User: The target is carboxymuconolactone decarboxylase: MKSTLNTFQTEAPDVAKAFDNLVEALKSTTGLDAKTKQLIYISMKASTGDSTSVFFHVKMAKKLGATREEIKDTILITLTVCGLKGVSSCLQTALDAYDND

The starting binder is a nanobody, numbered sequentially along its chain: QVQLVESGGGLVQAGGSLRLSCAASGRTSSLFAMGWFRQAQGKEREFVATIILEIDEPYYTNSVKGRFTISRDDATNTVYLQMNSLKPEDTAIYYCAALSMRFDDDPREAESYNYWGQGTQVTVSS

The two are predicted to dock like this:
Amino acid sequence: MKSTLNTFQTEAPDVAKAFDNLVEALKSTTGLDAKTKQLIYISMKASTGDSTSVFFHVKMAKKLGATREEIKDTILITLTVCGLKGVSSCLQTALDAYDND
Amino acid sequence: QVQLVESGGGLVQAGGSLRLSCAASGRTSSLFAMGWFRQAQGKEREFVATIILEIDEPYYTNSVKGRFTISRDDATNTVYLQMNSLKPEDTAIYYCAALSMRFDDDPREAESYNYWGQGTQVTVSS
């Protein structure tokens, strides 16, 4: 079955394995709790206008105890980084993801 | 690194039910989502259902909502697709897929999935 990531796995299996190990290592660091990691990740994705990533990660953050106000602030602080891009691309999506279980 | 084995396909009359299984082995602790895609003869592969493993949250394409249920058994690393009220348009090869966490992951998009099973045929006769 072909996909962009399946091609990566097939054509460079050792590199793909190393990348998976990196992701696992980053998930296991303890300097930030899981909720905080999700909120930071949401801000980074919102700053690039990636509303799909924001949608799914808001659901994950909510499961970890993030409040609606924390999600709203996470999007709003991108105003000082990328102007309106994060808010215009992601605020409605983020609040919809939070509100629609 | 992760191997996926589907089972449970077959021939069924319209209105009937089937249960697909997908057993995952290998480095399954790194998986973000497992799901099902299907491809009918002459058509593009389409999303059916997925479950985000850490939060146990399912997502479905609109045409299967209320008829199909995705679930999992953590003890056996197995994901199931219970397909009820089957229709002839559900006829397709059903592929299990697994996604490890990556940047820009959308578990509803086939391009986000890096592990795929061999597929199992589901045929729904009128």

Where does it sit?

Reply: On a mostly helical surface. CDR3 reaches from the target's N-terminus across F19, D20 and Y41 to F56. CDR2 meets target F56, K59 and M60, and CDR1 meets N21 and E24. All structures and binding outcomes here are computed, not measured.

User: Binder D104 forms a salt bridge with target K45 but lies near like-charged D50. Binder E111 touches target S3 and hydrogen-bonds to T4. What happens to binding with D104->Q + E111->Q?

Reply: It is predicted to stay put. Q104 hydrogen-bonds to target H57, while Q111 only grazes S3. Neither charge seems essential.

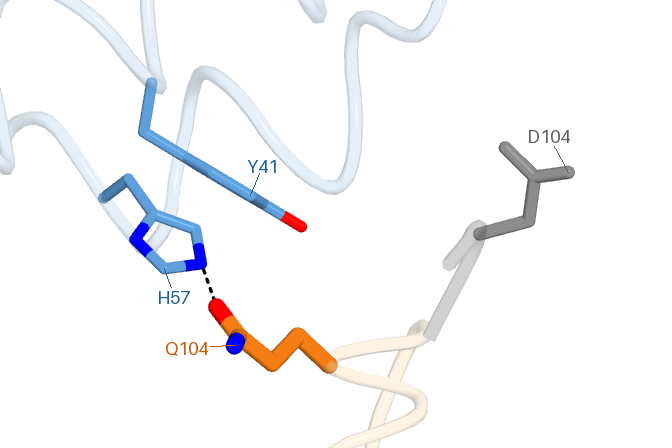
D104->Q near target Y41 and H57, with the old binder overlaid on the new pose (old side chain gray, new orange, target blue). Only one of the repeated predictions is pictured each time, with dashes for its possible hydrogen bonds; some don't hold up in repeat predictions, and the text doesn't count them.

User: Binder N114 rests on target L5, its backbone bonded to N6. What's the verdict on E111->N + N114->L?

Reply: No real change is predicted. N111 keeps a hydrogen bond to the target's T4 backbone, and L114 trades the N6 bond for contact with Q9, perhaps an even exchange.

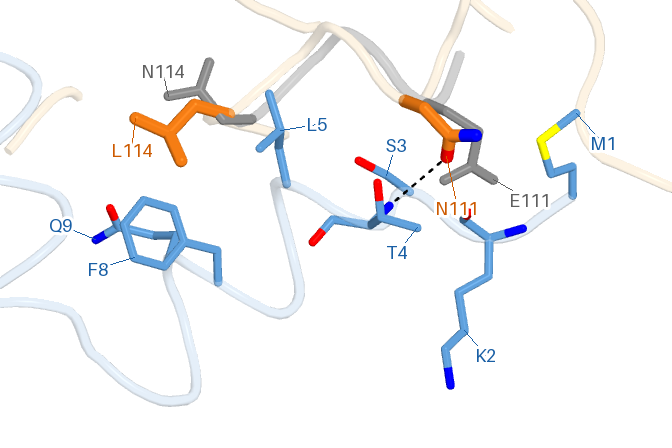
E111->N + N114->L beside target S3, T4, L5 and Q9.

User: Binder M101 touches target V23 and H57, and binder R108 lies on target F56. How does M101->I + R108->D + E111->L compare with the running best?

Reply: It falls short in predicted affinity. No reliable pose emerges, so the contacts cannot explain the loss.

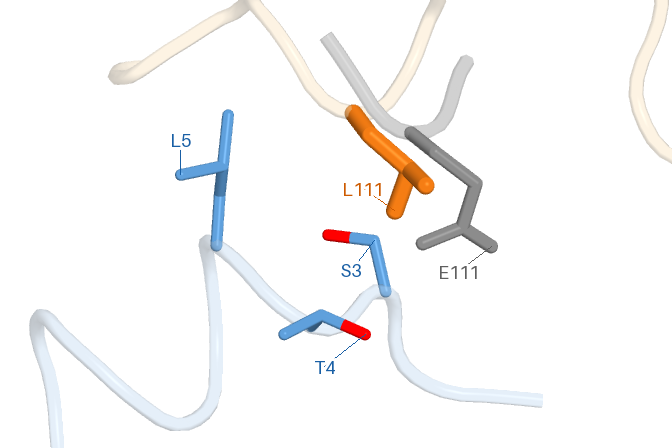
E111->L beside target S3, T4 and L5.

User: Would you expect M101->W + R108->S + N114->G to help?

Reply: No, modelled binding seems unaffected. W101 touches target V23 and K27, S108 leaves F56, and G114 keeps the N6 bond, which needs only backbone.

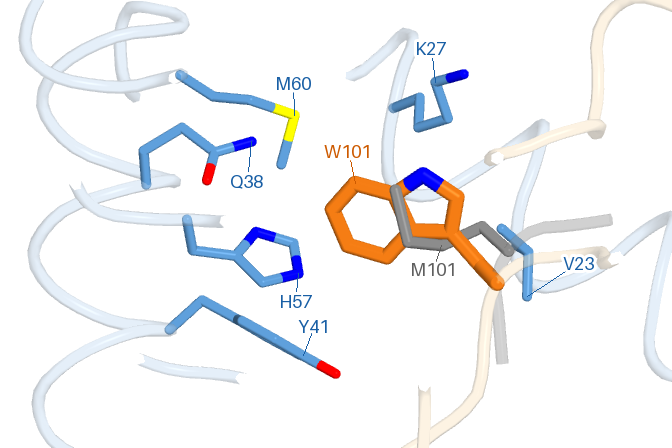
M101->W among target V23, K27, Y41 and H57.

User: Binder S112 only brushes target L5. Suppose R108->K + S112->G were present. Would binding be poorer?

Reply: No, it is predicted to be about as good. K108 skims target F56 and G112 skims L5, suggesting neither original side chain contributes much.

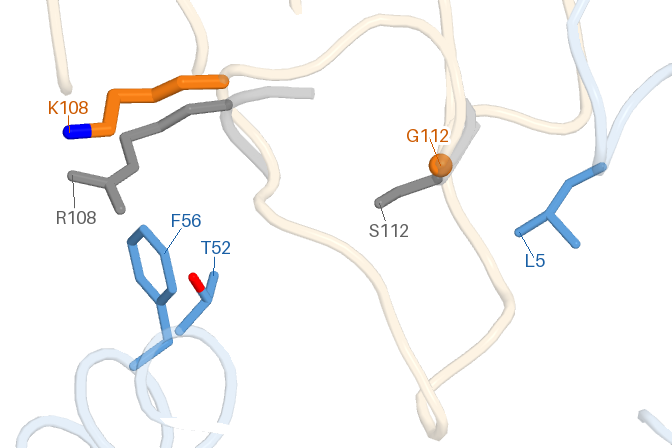
R108->K + S112->G near target L5, T52 and F56.

User: Binder I55 lies against target K59, M60 and K63, and binder Y113 bonds through its backbone to target S3. What happens with I55->P + E111->D + Y113->R?

Reply: Predicted binding goes down, and the pose is uncertain. Proline may distort CDR2, but any of the three could be responsible.

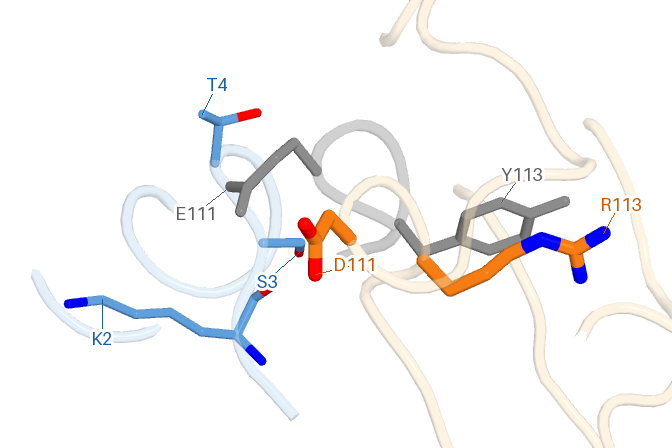
E111->D + Y113->R beside target K2, S3 and T4.

User: Binder S30 grazes target E24 and K27. Binder R102 touches target L5 and F19 and pairs with D20, while binder D106 touches target T52. What's the verdict on S30->I + R102->Y + D106->N?

Reply: Favorable: stronger predicted binding, making this the running best. I30 settles against target D20, V23 and E24, Y102 against V23 and Y41, and N106 stays on T52. Binder D105 gains a hydrogen bond to target Y41. Covering the nonpolar target V23 plausibly offsets the lost salt bridge, though no single change can be credited.

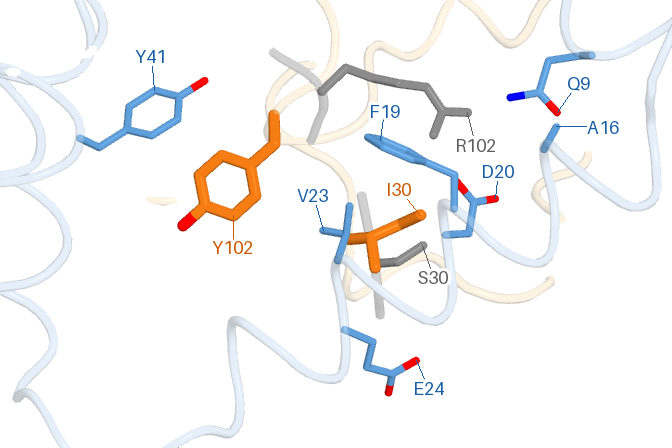
R102->Y + S30->I around target D20, V23, E24 and Y41.

User: With binder Y102 on target V23 and Y41, and binder Y113 bonded to target S3, how does Y102->I + Y113->V compare?

Reply: It is predicted to bind less well, with no dependable pose. Two aromatic rings go at once, and their effects cannot be separated.

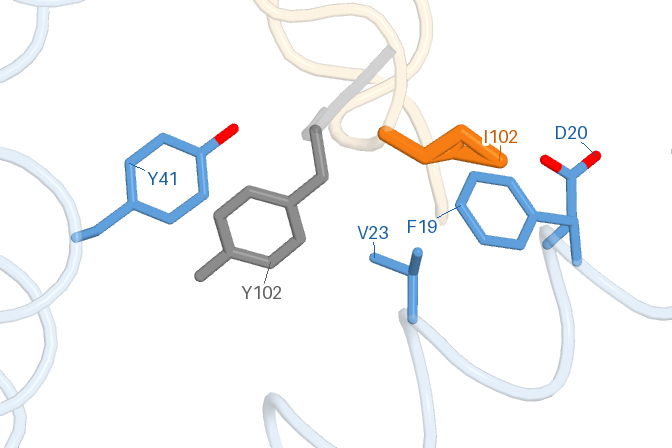
Y102->I near target F19, D20, V23 and Y41.

User: Binder F103 now touches target L5, F8 and F19, and N114 keeps its starting contacts. Would you expect F103->G + N114->A to help?

Reply: Yes, predicted binding improves, and both changes carry forward. G103 makes a backbone hydrogen bond to target K45, while A114 touches L5 and Q9 and retains the N6 bond. Glycine may let the loop fit more closely, despite the lost ring.

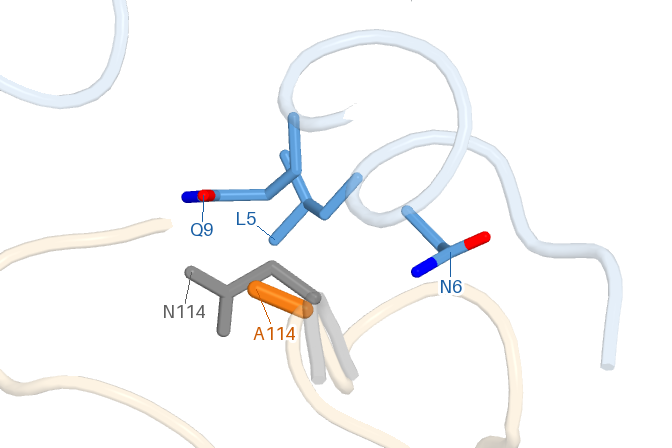
N114->A beside target L5, N6 and Q9.

User: Binder I55 still meets target K59, M60 and K63, and binder Y115 hydrogen-bonds to target Q9 and D20. Suppose I55->E + Y115->L were present. Would binding be poorer?

Reply: Yes, far poorer in the prediction, with no trustworthy pose. Position 55 loses a nonpolar side chain and 115 its hydroxyl, and either could matter.

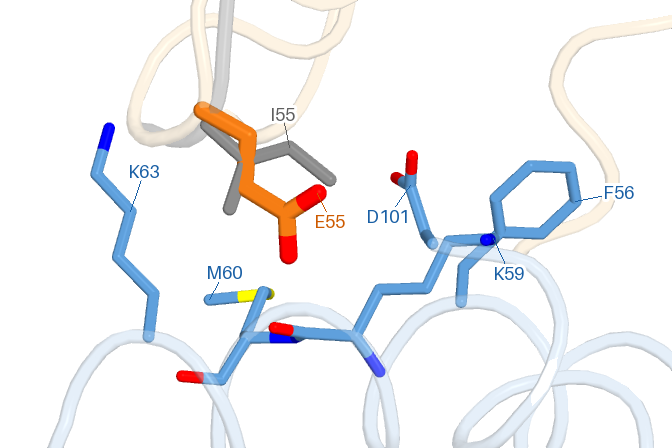
I55->E near target F56, K59, M60 and K63.

User: Binder R27 touches and hydrogen-bonds to target D20 and N21. What happens with R27->L + Y113->S?

Reply: Binding is expected to drop. L27 merely touches target D20, and S113 loses the S3 bond. Leucine probably suits this polar patch poorly, but every mutant so far that replaces binder Y113 has also fared worse.

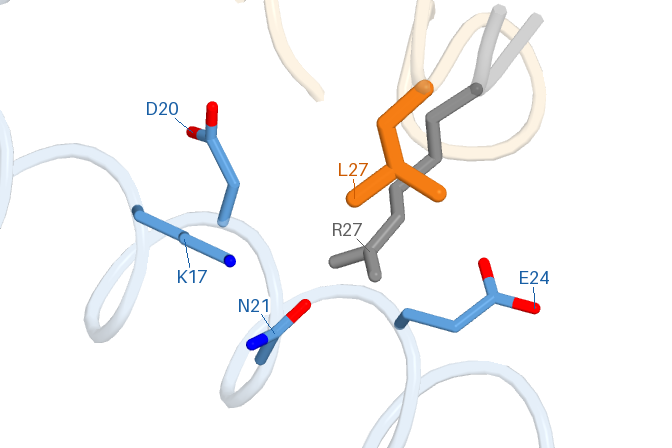
R27->L near target D20, N21 and E24.

User: Binder I52 rests on target F56. What's the verdict on I52->Y + Y115->N?

Reply: Unfavorable: weaker predicted binding. Y52 touches target F56 and M60, but binder I55 and E57 lose contact with target K59, and N115 scarcely reaches Q9. The ring may crowd CDR2, or asparagine may be too small and polar.

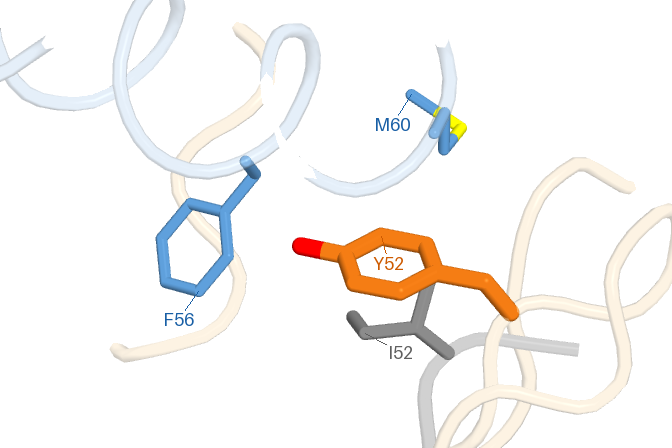
I52->Y beside target F56 and M60.

User: Binder F32 touches target F56, H57 and M60. How does F32->R + Y102->N + Y115->F compare with the running best?

Reply: It matches it closely in predicted affinity. R32 keeps target M60 but approaches like-charged K27. N102 touches F19 and V23 and hydrogen-bonds to D20, which may compensate. F115 still lies on Q9, so the hydroxyl looks dispensable.

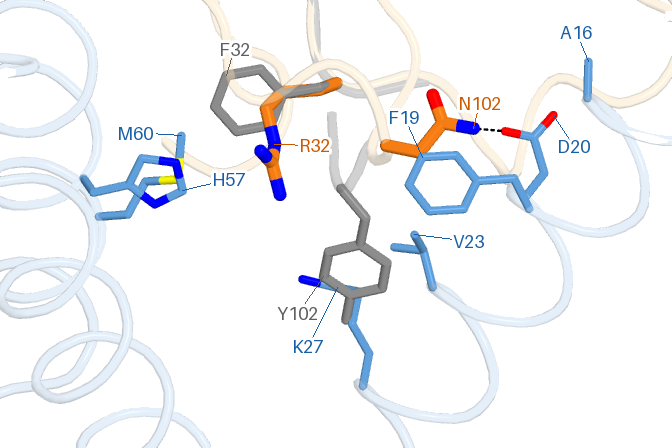
Y102->N + F32->R near target D20, V23, K27 and M60, with the old binder overlaid on the new pose.

User: Binder S100 now has no steady contact, and R108 only grazes target F56. Would you expect S100->M + R108->F to help?

Reply: Yes, predicted binding is far stronger, and this becomes the running best. F108 packs against target F56, and binder Y102 gains contact with target F19 and a hydrogen bond to D20. Pairing two aromatic rings is a plausible cause, although M100, still without a steady contact, could help shape the loop.

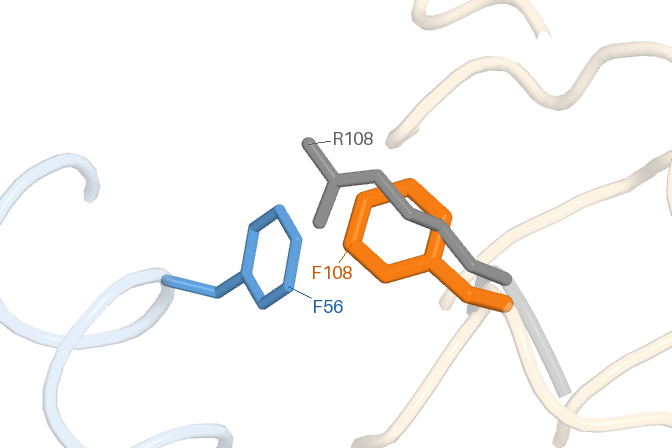
R108->F beside target F56.

User: Binder I55 now touches target K59 and M60, and binder A110 brushes target S3. Suppose I55->E + A110->Q were present. Would binding be poorer?

Reply: Yes, the predicted loss is large. Q110 still only brushes target S3. E55 touches M60 and K63 but leaves K59 and forms no salt bridge. Since I55->E accompanies both large losses, this spot probably favors nonpolar packing over charge.

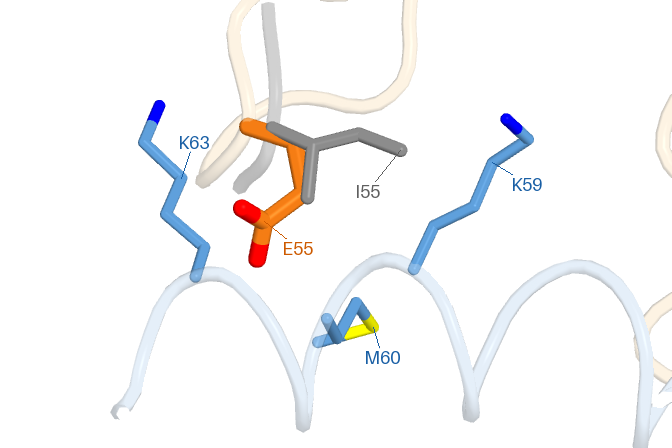
I55->E among target K59, M60 and K63.

User: Binder R27 now also pairs with target E24, and Y115 still bonds to target Q9 and D20. What happens with R27->K + Y115->L?

Reply: Predicted binding holds steady. K27 preserves the hydrogen bond to target N21 and the E24 salt bridge, and L115 stays on Q9. That leucine is tolerated here points further to I55->E as the cause of the earlier loss.

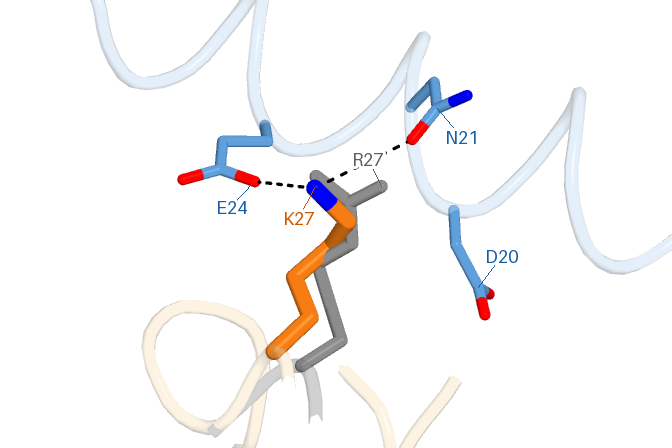
R27->K beside target D20, N21 and E24.

User: Which design comes out best?

Reply: The one carrying S30->I + S100->M + R102->Y + F103->G + D106->N + R108->F + N114->A. It is predicted to bind far better than the start, with a confidently modelled interface: QVQLVESGGGLVQAGGSLRLSCAASGRTSILFAMGWFRQAQGKEREFVATIILEIDEPYYTNSVKGRFTISRDDATNTVYLQMNSLKPEDTAIYYCAALMMYGDDNPFEAESYAYWGQGTQVTVSS

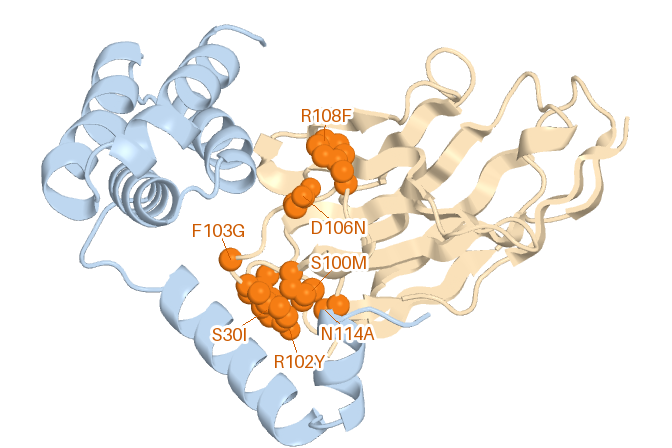
The whole final complex, target pale blue and binder pale orange, with side chains that differ from the start as orange spheres.

User: What does this target want from a binder?

Reply: The predictions favor nonpolar cover for target F56, K59 and M60, with an aromatic ring at binder 108 and isoleucine at 52 and 55. Around target D20 and V23, they favor isoleucine at binder 30 and a residue at 102 that both packs and hydrogen-bonds, such as tyrosine or asparagine. Arginine or lysine at binder 27 suits target N21 and E24. The best design has small residues at 103 and 114, whose backbones bond to target K45 and N6, while 115 accepts tyrosine, phenylalanine or leucine against target Q9.

Above all, the predictions argue against glutamate at binder 55. Proline there, leucine at 27, tyrosine at 52 and replacing Y113 also accompany predicted losses. Since changes always come in groups, each of these preferences remains an inference.